Shaping a minibinder against an IclR regulatory protein

A methionine sat in the middle of the site, on an exposed strand with a largely hydrophobic helix alongside it. The target was an IclR regulatory protein from an unclassified Nocardioides, possibly just one domain of it, and the binder was a 93-residue miniprotein. Every structure and binding effect described here was computed, not measured.

Target sequence: MNSRSSRPRAISRMGTRLPLHATGVGKVLLAHAPADVRDRVLGELAAVTPDTVTSRRVLAGQLERVRRDGYATTTEEMTLGASSVAVPVQVDGATVAAMGVVVADFRRHRARLLAGLLVAAAGVGRGLGQAPS

Starting binder: MSISLRELLGHIARFRRAISAGSDDPFDPTVEVLFVNGLSVQVSEDEEADSYPLPIRYRREDGRPVASAEVRSGALDRPVEPAQALFDRLLAA

Computed backbone of the complex, before any changes:
Amino acid sequence: MNSRSSRPRAISRMGTRLPLHATGVGKVLLAHAPADVRDRVLGELAAVTPDTVTSRRVLAGQLERVRRDGYATTTEEMTLGASSVAVPVQVDGATVAAMGVVVADFRRHRARLLAGLLVAAAGVGRGLGQAPS
Amino acid sequence: MSISLRELLGHIARFRRAISAGSDDPFDPTVEVLFVNGLSVQVSEDEEADSYPLPIRYRREDGRPVASAEVRSGALDRPVEPAQALFDRLLAA
């Protein structure tokens, strides 16, 4: 059957779940999520690449380290050739978002990326915490 | 709690400038902010930056897909009415 559509809709397809466990920002949100939300994701870990973490126990350990260290990293878990680092965005101690970057080789830039993300995430958090005027 | 799309993009732009300072190599990271309600805002650098669309990809944490939109990278100092209105709606949801 010949399709005449010139481009797909911009919306993600119905029923497609974005793999939070495979991205840095996703891991930050999972690390700070309510337990029922986290357990739901931990019950269904699809492989996106050969390097995607699909073990519940391994992922849970990673999330504990994210909570301890204040950042998450991934290497080729979502896209081959891509790595990520992400940090939480917080308002009054509550994580409301995650901010991260996707790069080809973050090892050479690790300290710069993390330091910059912490500054930027703090700025976004302050903006989110301000009352509208 | 809220933040305007313009202010959010401003923080992203300042971050991108900061990580590029002092580097001899081209460095073009995609920056993402993912909110707990599933809203995602992503920015990639474009060498033709004054006209490059900045895709805003939205989804909910419950896995349901939502809309996406684009904001031109050069629109940070001008009204971004359609993208801003959608962002405000999705952030409040």
């Amino acid at each position: 059957m010949n399709s005449r559509s010139s481009r797909p809709r911009a919306i993600s397809r119905m029923g497609t779940r974005l793999p939070l466990h495979a991205t840095g920002v996703g891991k930050v949100l999972l690390a700070h999520a309510p337990a029922d939300v986290r357990d739901r994701v931990l019950g269904e870990l699809a492989a996106v690449t050969p390097d995607t973490v699909t073990s519940r126990r391994v992922l849970a350990g990673q999330l504990e380290r994210v909570r301890r260290d204040g950042y998450a990293t991934t290497t080729e878990e979502m896209t081959l050739g891509a790595s990520s680092v992400a940090v939480p965005v917080q308002v009054d101690g509550a994580t409301v978002a995650a901010m991260g970057v996707v790069v080809a080789d973050f090892r050479r830039h690790r300290a710069r990326l993390l330091a910059g993300l912490l500054v930027a995430a703090a700025g976004v958090g302050r903006g989110l915490g301000q009352a509208p005027s | 709690m809220s933040i305007s799309l313009r202010e959010l993009l401003g923080h992203i732009a300042r971050f991108r400038r900061a990580i590029s300072a002092g580097s001899d190599d081209p460095f073009d990271p995609t920056v993402e902010v993912l909110f707990v309600n599933g809203l995602s805002v992503q920015v990639s650098e474009d060498e033709e930056a004054d006209s490059y669309p900045l895709p805003i990809r939205y989804r909910r944490e419950d896995g349901r897909p939502v809309a996406s939109a684009e904001v031109r990278s050069g629109a940070l100092d001008r009204p971004v009415e359609p993208a801003q209105a959608l962002f405000d709606r999705l952030l409040a949801a």

That methionine was the target's M99. The binder's first strand paired with the target's backbone at V96, A98, G100 and V102, while its first helix lay along the target from R112 to V124. Each mutant carried several swaps, all in the binder, and was compared with the baseline, the best design so far.

I12→D + D25→Y + T30→V + V31→K was predicted to be very harmful, and no reliable pose emerged. The binder's I12 and V31 had both brushed the target's M99, so these swaps probably put charges against a greasy surface. The salt bridge from position 25 to the target's R108 also became impossible. The starting design remained the baseline.

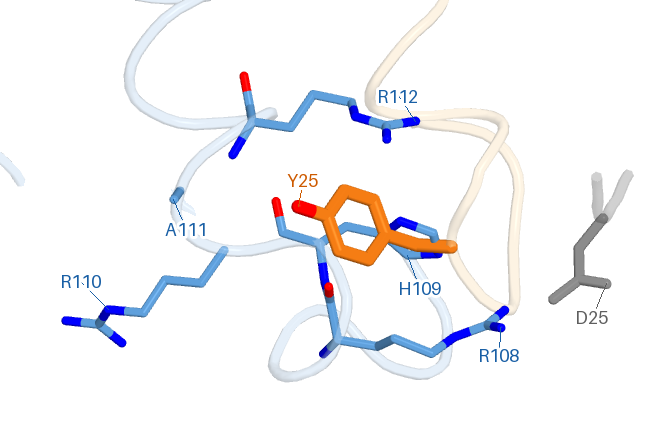
D25→Y is laid onto the earlier pose near the target's R108, H109 and R112, with the old side chain gray, the new one orange and target residues blue. Only one of the repeated predictions is pictured each time, with dashes for its possible hydrogen bonds; the text goes by what most predictions agree on, which may be fewer bonds.

A18→S + P55→R + V80→S + D88→R was predicted to be helpful, and became the baseline. The new serine grazed the target's R112 and G116, while the other swapped positions made no lasting contact. The pose shifted, and the binder's F15 left the target's A120. These contacts did not explain the gain.

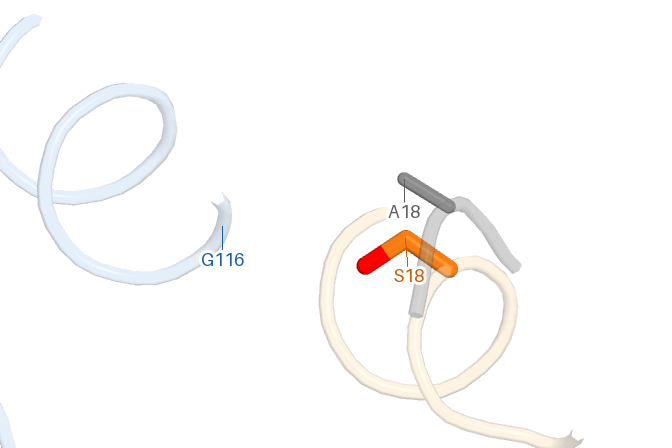
A18→S is shown beside the target's G116.

For R16→K + P53→I + Y58→F + R78→E, the predicted effect was helpful, and these swaps were carried forward too. None of the positions steadily touched the target before or after. Elsewhere, the binder's P29 settled against the target's V103, and its F15 left the target's M99. Any benefit was presumably indirect, perhaps through the binder's own fold.

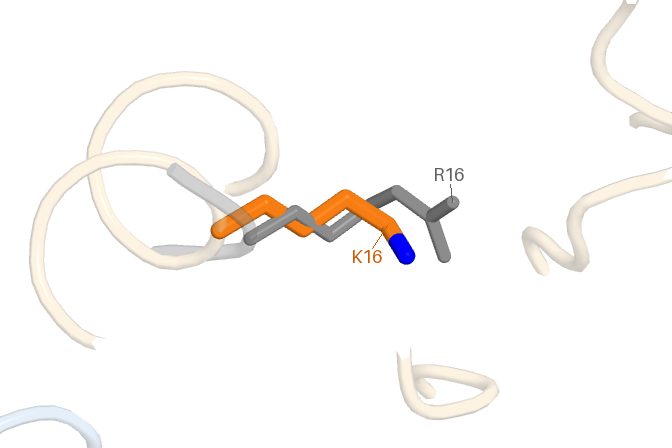
R16→K is shown with no target residue close enough to draw.

S23→Q + D25→E + E32→M + F35→L was predicted to be harmless, and like every tie it left the baseline in place. Glutamate at 25 lost the salt bridge to the target's R108, and leucine at 35 kept the target's A97 but not L128. Methionine at 32 preserved the backbone pairing with the target's G100. The pose shifted, and a new backbone bond to the target's L18 may have offset the losses.

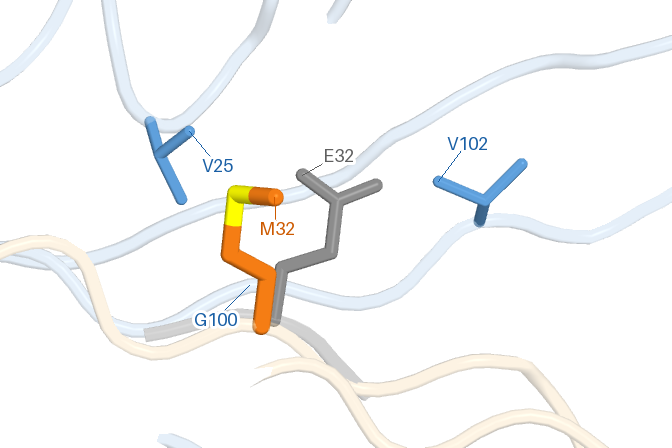
E32→M is shown with the target's V25, G100 and V102.

P29→F + T30→I + E61→Q + G63→I also came out harmless in the prediction. Phenylalanine covered the target's V101 and V103 just as proline had, and isoleucine kept the backbone bond to the target's V102. Glutamine gave up the baseline's salt bridge from position 61 to the target's R40, suggesting that this pair mattered little.

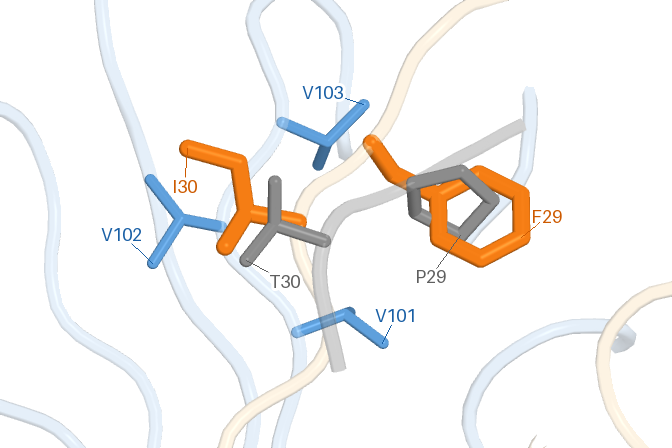
P29→F + T30→I is shown against the target's V101, V102 and V103.

M1→R + F15→L + E32→I + L34→I was predicted to be harmless. Leucine at 15 no longer reached the target's V101 but still covered G116, L117 and A120, so a nonaromatic hydrophobic residue seemed adequate. On the target's side, L18 lost its contact with binder position 34, while V25 gained one with position 32. The new arginine left the target's V91 and L128 for A131 and P132.

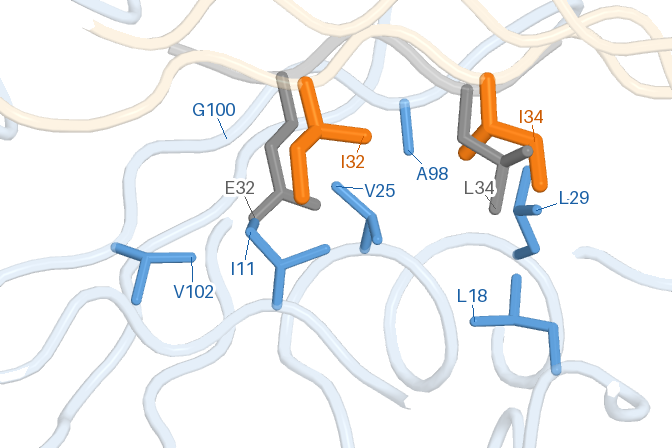
L34→I + E32→I is shown with the target's L18, V25, L29, A98 and G100.

With S2→N + E32→D + R57→K + E61→K, the prediction was neutral. Binder positions 2 and 32 kept their bonds to the target's L128 and G100, which ran between backbones and needed no particular side chain. Reversing the charge at 61 removed the salt bridge to the target's R40 at no evident cost.

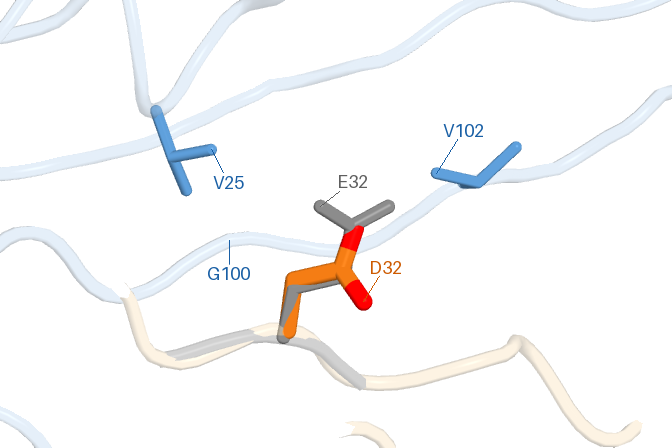
E32→D is shown near the target's V25, G100 and V102.

S2→V + H11→W + T30→Y + R59→Y was predicted to be harmless. Tryptophan lost histidine's hydrogen bond to the backbone of the target's G123 but spread over A120, G123 and V124. Glycine has no side chain, which probably left room for the larger ring. The tyrosines at 30 and 59 rested on the target's V102 and L18 respectively, yet the added bulk brought no net gain.

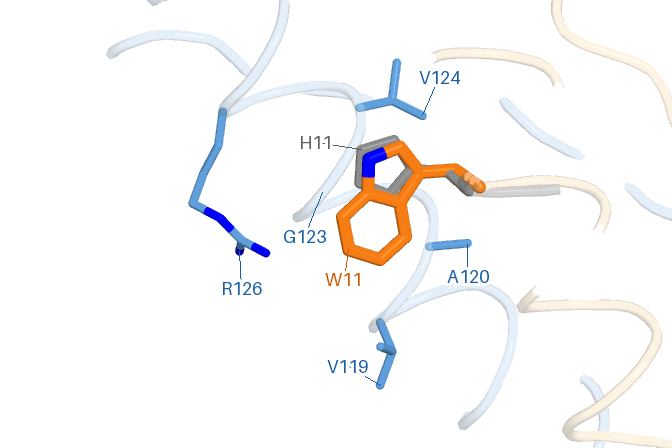
H11→W is shown over the target's A120, G123 and V124.

L8→R + V31→F + L34→I + F35→Y was predicted to be strongly harmful. Arginine at 8 abandoned the target's V124, and tyrosine at 35 held the target's A97 but lost L128. A charge and a hydroxyl may both have suited this nonpolar patch poorly. Phenylalanine at 31 gained contact with the target's M99 and V101, though it could have crowded the interface. L34→I, tolerated earlier, was the least likely culprit.

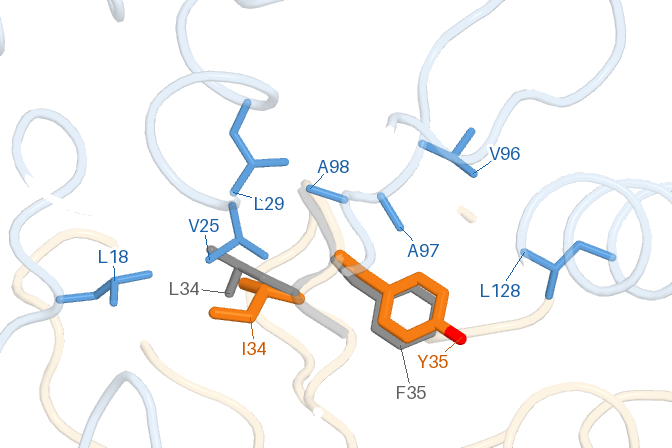
L34→I + F35→Y is shown with the target's L18, V25, L29, A97 and L128.

The combination H11→E + F15→L + P29→I + L34→R was predicted to be harmless. Glutamate still lay on the target's G123 and V124, and leucine on G116 and L117. Arginine at 34 retained the backbone bond to the target's A98 and contact with V25 and L29. Its long hydrocarbon stem presumably stood in for leucine.

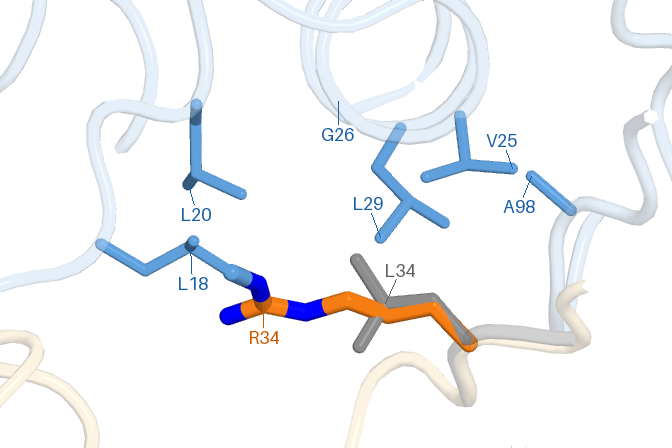
L34→R is shown among the target's L18, V25, L29 and A98.

A21→E + F27→E + L34→T + E61→M made no predicted difference. Glutamate at 27 gave up the ring's contacts with the target's V103, H109 and L113. Threonine at 34 kept the target's L29 and A98 but lost L18 and V25. The pose shifted and the salt bridges disappeared, while the binder's M61 met the target's V37 and its F15 regained M99. Those gains did not obviously explain such tolerance.

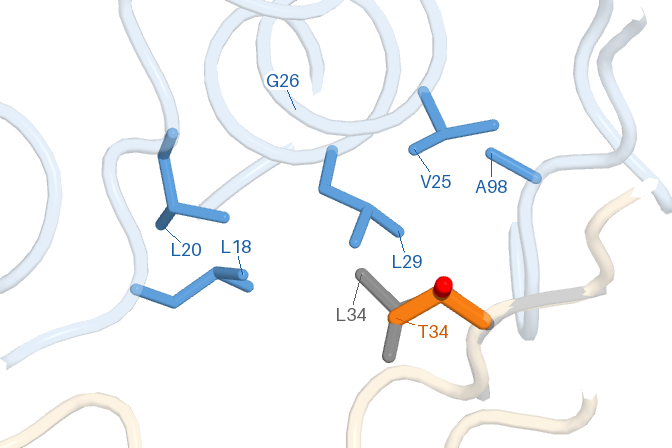
L34→T is shown near the target's L18, V25, L29 and A98.

M1→A + I12→N + V33→Q + F35→M was predicted to be severely harmful, leaving no trustworthy pose. The binder's I12 and V33 had both faced the target's M99, and amides were probably poor replacements there. The other swaps altered the residues covering the target's V91, A97 and L128, so blame could not be assigned singly.

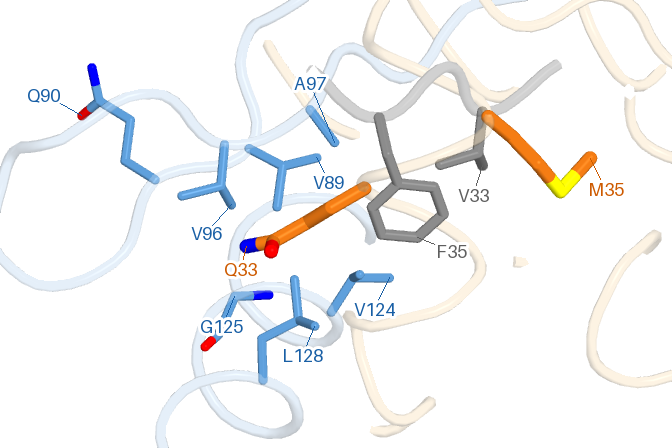
F35→M + V33→Q is laid onto the earlier pose near the target's V96, A97, V124 and L128.

As for P29→E + L34→I + L39→V + F58→R, it was predicted to be harmless. Glutamate kept the target's V101 but lost V103, and isoleucine again let go of the target's L18. Binder positions 39 and 58 stayed clear of the interface. In a shifted pose, new hydrogen bonds to the backbone of the target's T16 and L18 perhaps balanced contacts lost at G127 and L128.

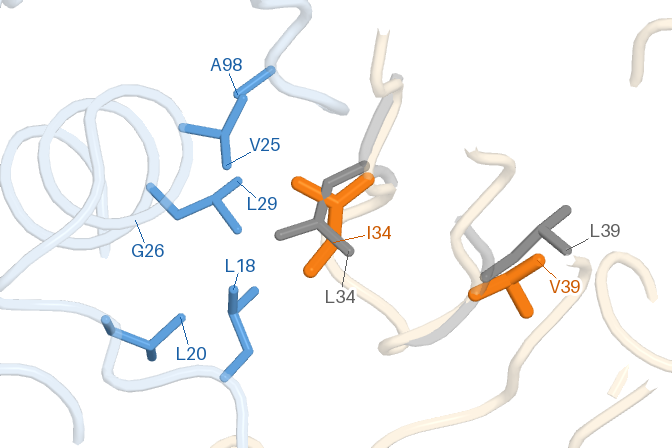
L34→I + L39→V is shown with the target's L18, V25, L29 and A98.

M1→E + L8→M + F15→S + D25→Q was predicted to be very harmful. Serine at 15 only skimmed the target's G116, L117 and A120, where phenylalanine had sat firmly. Since leucine had been tolerated, lost hydrophobic bulk was a plausible cause. However, binder positions 1 and 8 also loosened from the target's L128 and V124, and the salt bridge to the target's R108 vanished.

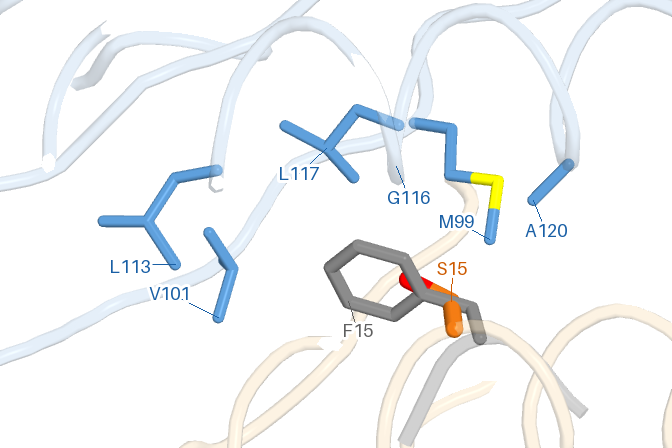
F15→S is shown facing the target's M99, V101, G116, L117 and A120.

I3→L + L8→I + D24→N + R59→I looked conservative for the most part, and was predicted to be harmful. Binder positions 3 and 8 both lost the target's V124, and position 59 lost the target's L18. Leucine and isoleucine differ only in where they branch, so shape may have mattered as much as greasiness around that valine.

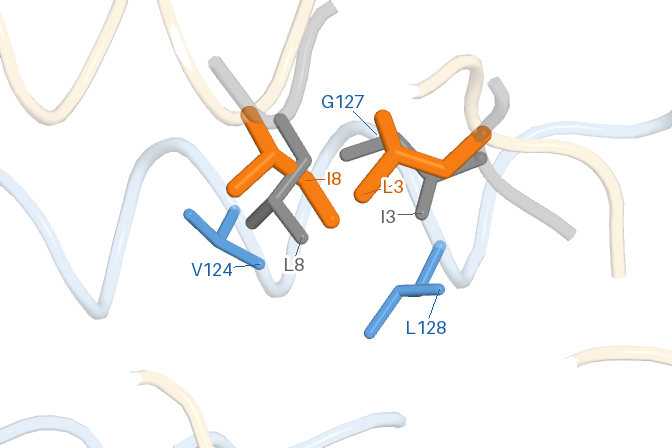
I3→L + L8→I is shown along the target's V124, G127 and L128.

The predicted effect of E7→S + D24→N + F27→M + E61→K was harmless. Methionine at 27 held the target's H109 and L113 but not V103, serine lost a glancing contact with the target's G127, and lysine again broke the bridge to the target's R40. D24→N made no lasting contact, and its tolerance here pointed to the other swaps in the preceding mutant.

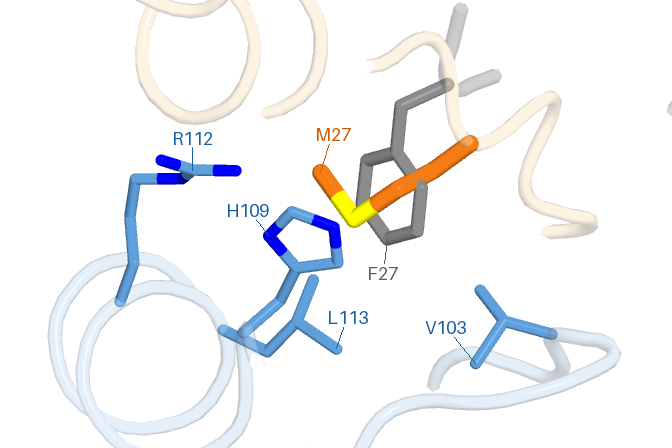
F27→M is shown with the target's V103, H109, R112 and L113.

M1→F + I3→T + H11→M + P29→Y was predicted to be harmless. Phenylalanine at 1 traded the target's V91 for V96, while threonine at 3 kept only the target's L128. Methionine still covered the target's G123 and V124, and tyrosine its V101 and V103. Position 3 could thus apparently release the target's V124, at least while the binder's L8 remained.

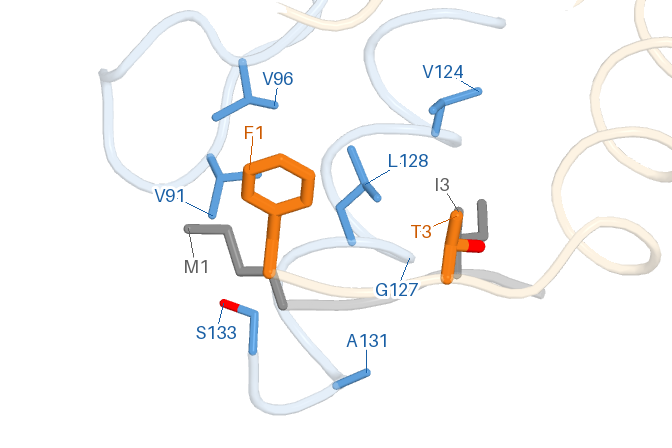
M1→F + I3→T is shown with the target's V91, V96, V124, G127 and L128.

F15→G + D25→A + L34→M + F35→Y was predicted to be highly harmful, and no dependable pose was found. Glycine removed the side chain that had spanned the target's V101, G116, L117 and A120, and may also have weakened the binder's helix. Tyrosine at 35 and the loss of charge at 25 had each appeared in earlier poor mutants, so glycine was not the only suspect.

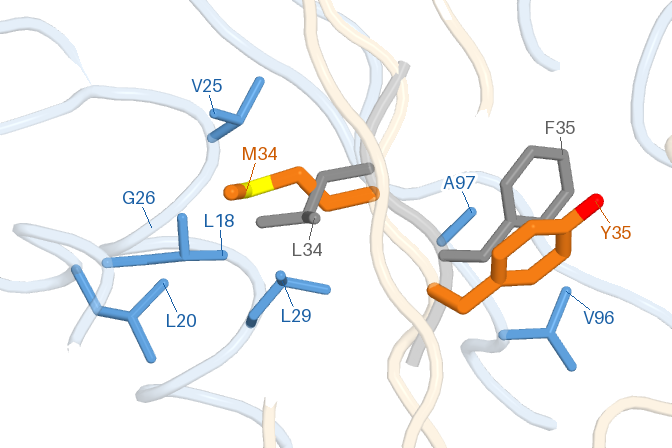
L34→M + F35→Y is shown with the target's V25, L29, V96 and A97.

S2→M + S18→Y + I19→Y + R57→W was predicted to be harmful. Methionine exchanged the backbone bond to the target's L128 for contact with P132. Tyrosine at 18 gained hydrogen bonds to the target's R112, but tyrosine at 19 lost that residue and kept only L113. The pose shifted, and the binder's F27 and D25 came away from the target's H109, L113 and R108. The adjacent rings may have pried this end of the interface open.

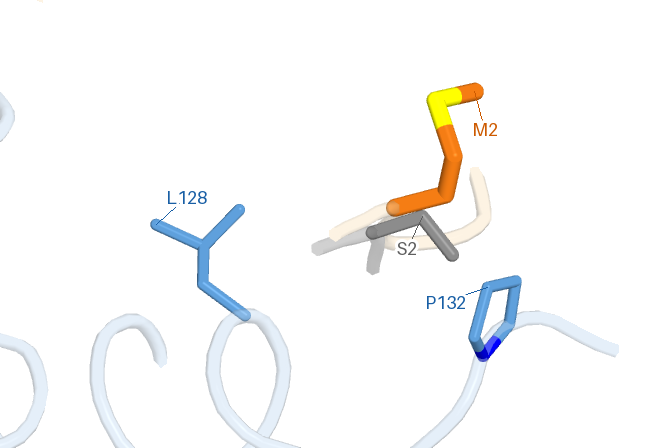
S2→M is shown beside the target's L128 and P132.

The best design was therefore the third mutant, which carried A18→S + P55→R + V80→S + D88→R together with R16→K + P53→I + Y58→F + R78→E. It was predicted to improve on the start and had a confidently modelled interface, although none of its swaps had been tested alone.

Final binder: MSISLRELLGHIARFKRSISAGSDDPFDPTVEVLFVNGLSVQVSEDEEADSYILRIRFRREDGRPVASAEVRSGALDEPSEPAQALFRRLLAA

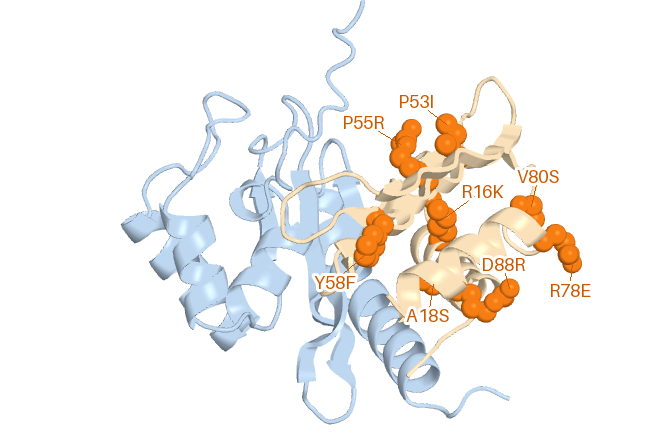
The final complex is shown with the target pale blue, the binder pale orange and side chains that differ from the start as orange spheres.

For this target, the predictions favored a binder strand paired with the target's V96 to V102, backed by a helix with well-fitted hydrophobic side chains. In the binder, they favored phenylalanine or leucine at 15 over the target's G116 and L117, leucine at 8 against V124, and phenylalanine or leucine at 35 on A97. Around the target's M99, they favored keeping the binder's I12, V31 and V33. Binder positions 11, 27, 29, 30, 32, 34 and 61 accepted varied side chains. Neither salt bridge seemed essential, although every mutant without an acid at 25 fared badly.

The changes to avoid, all inferred from combined swaps, were polar residues facing the target's M99, a tiny residue at binder position 15, replacement of the binder's L8, tyrosine at 35, and paired large rings at 18 and 19. The predicted gains came with swaps that left the main contact residues intact.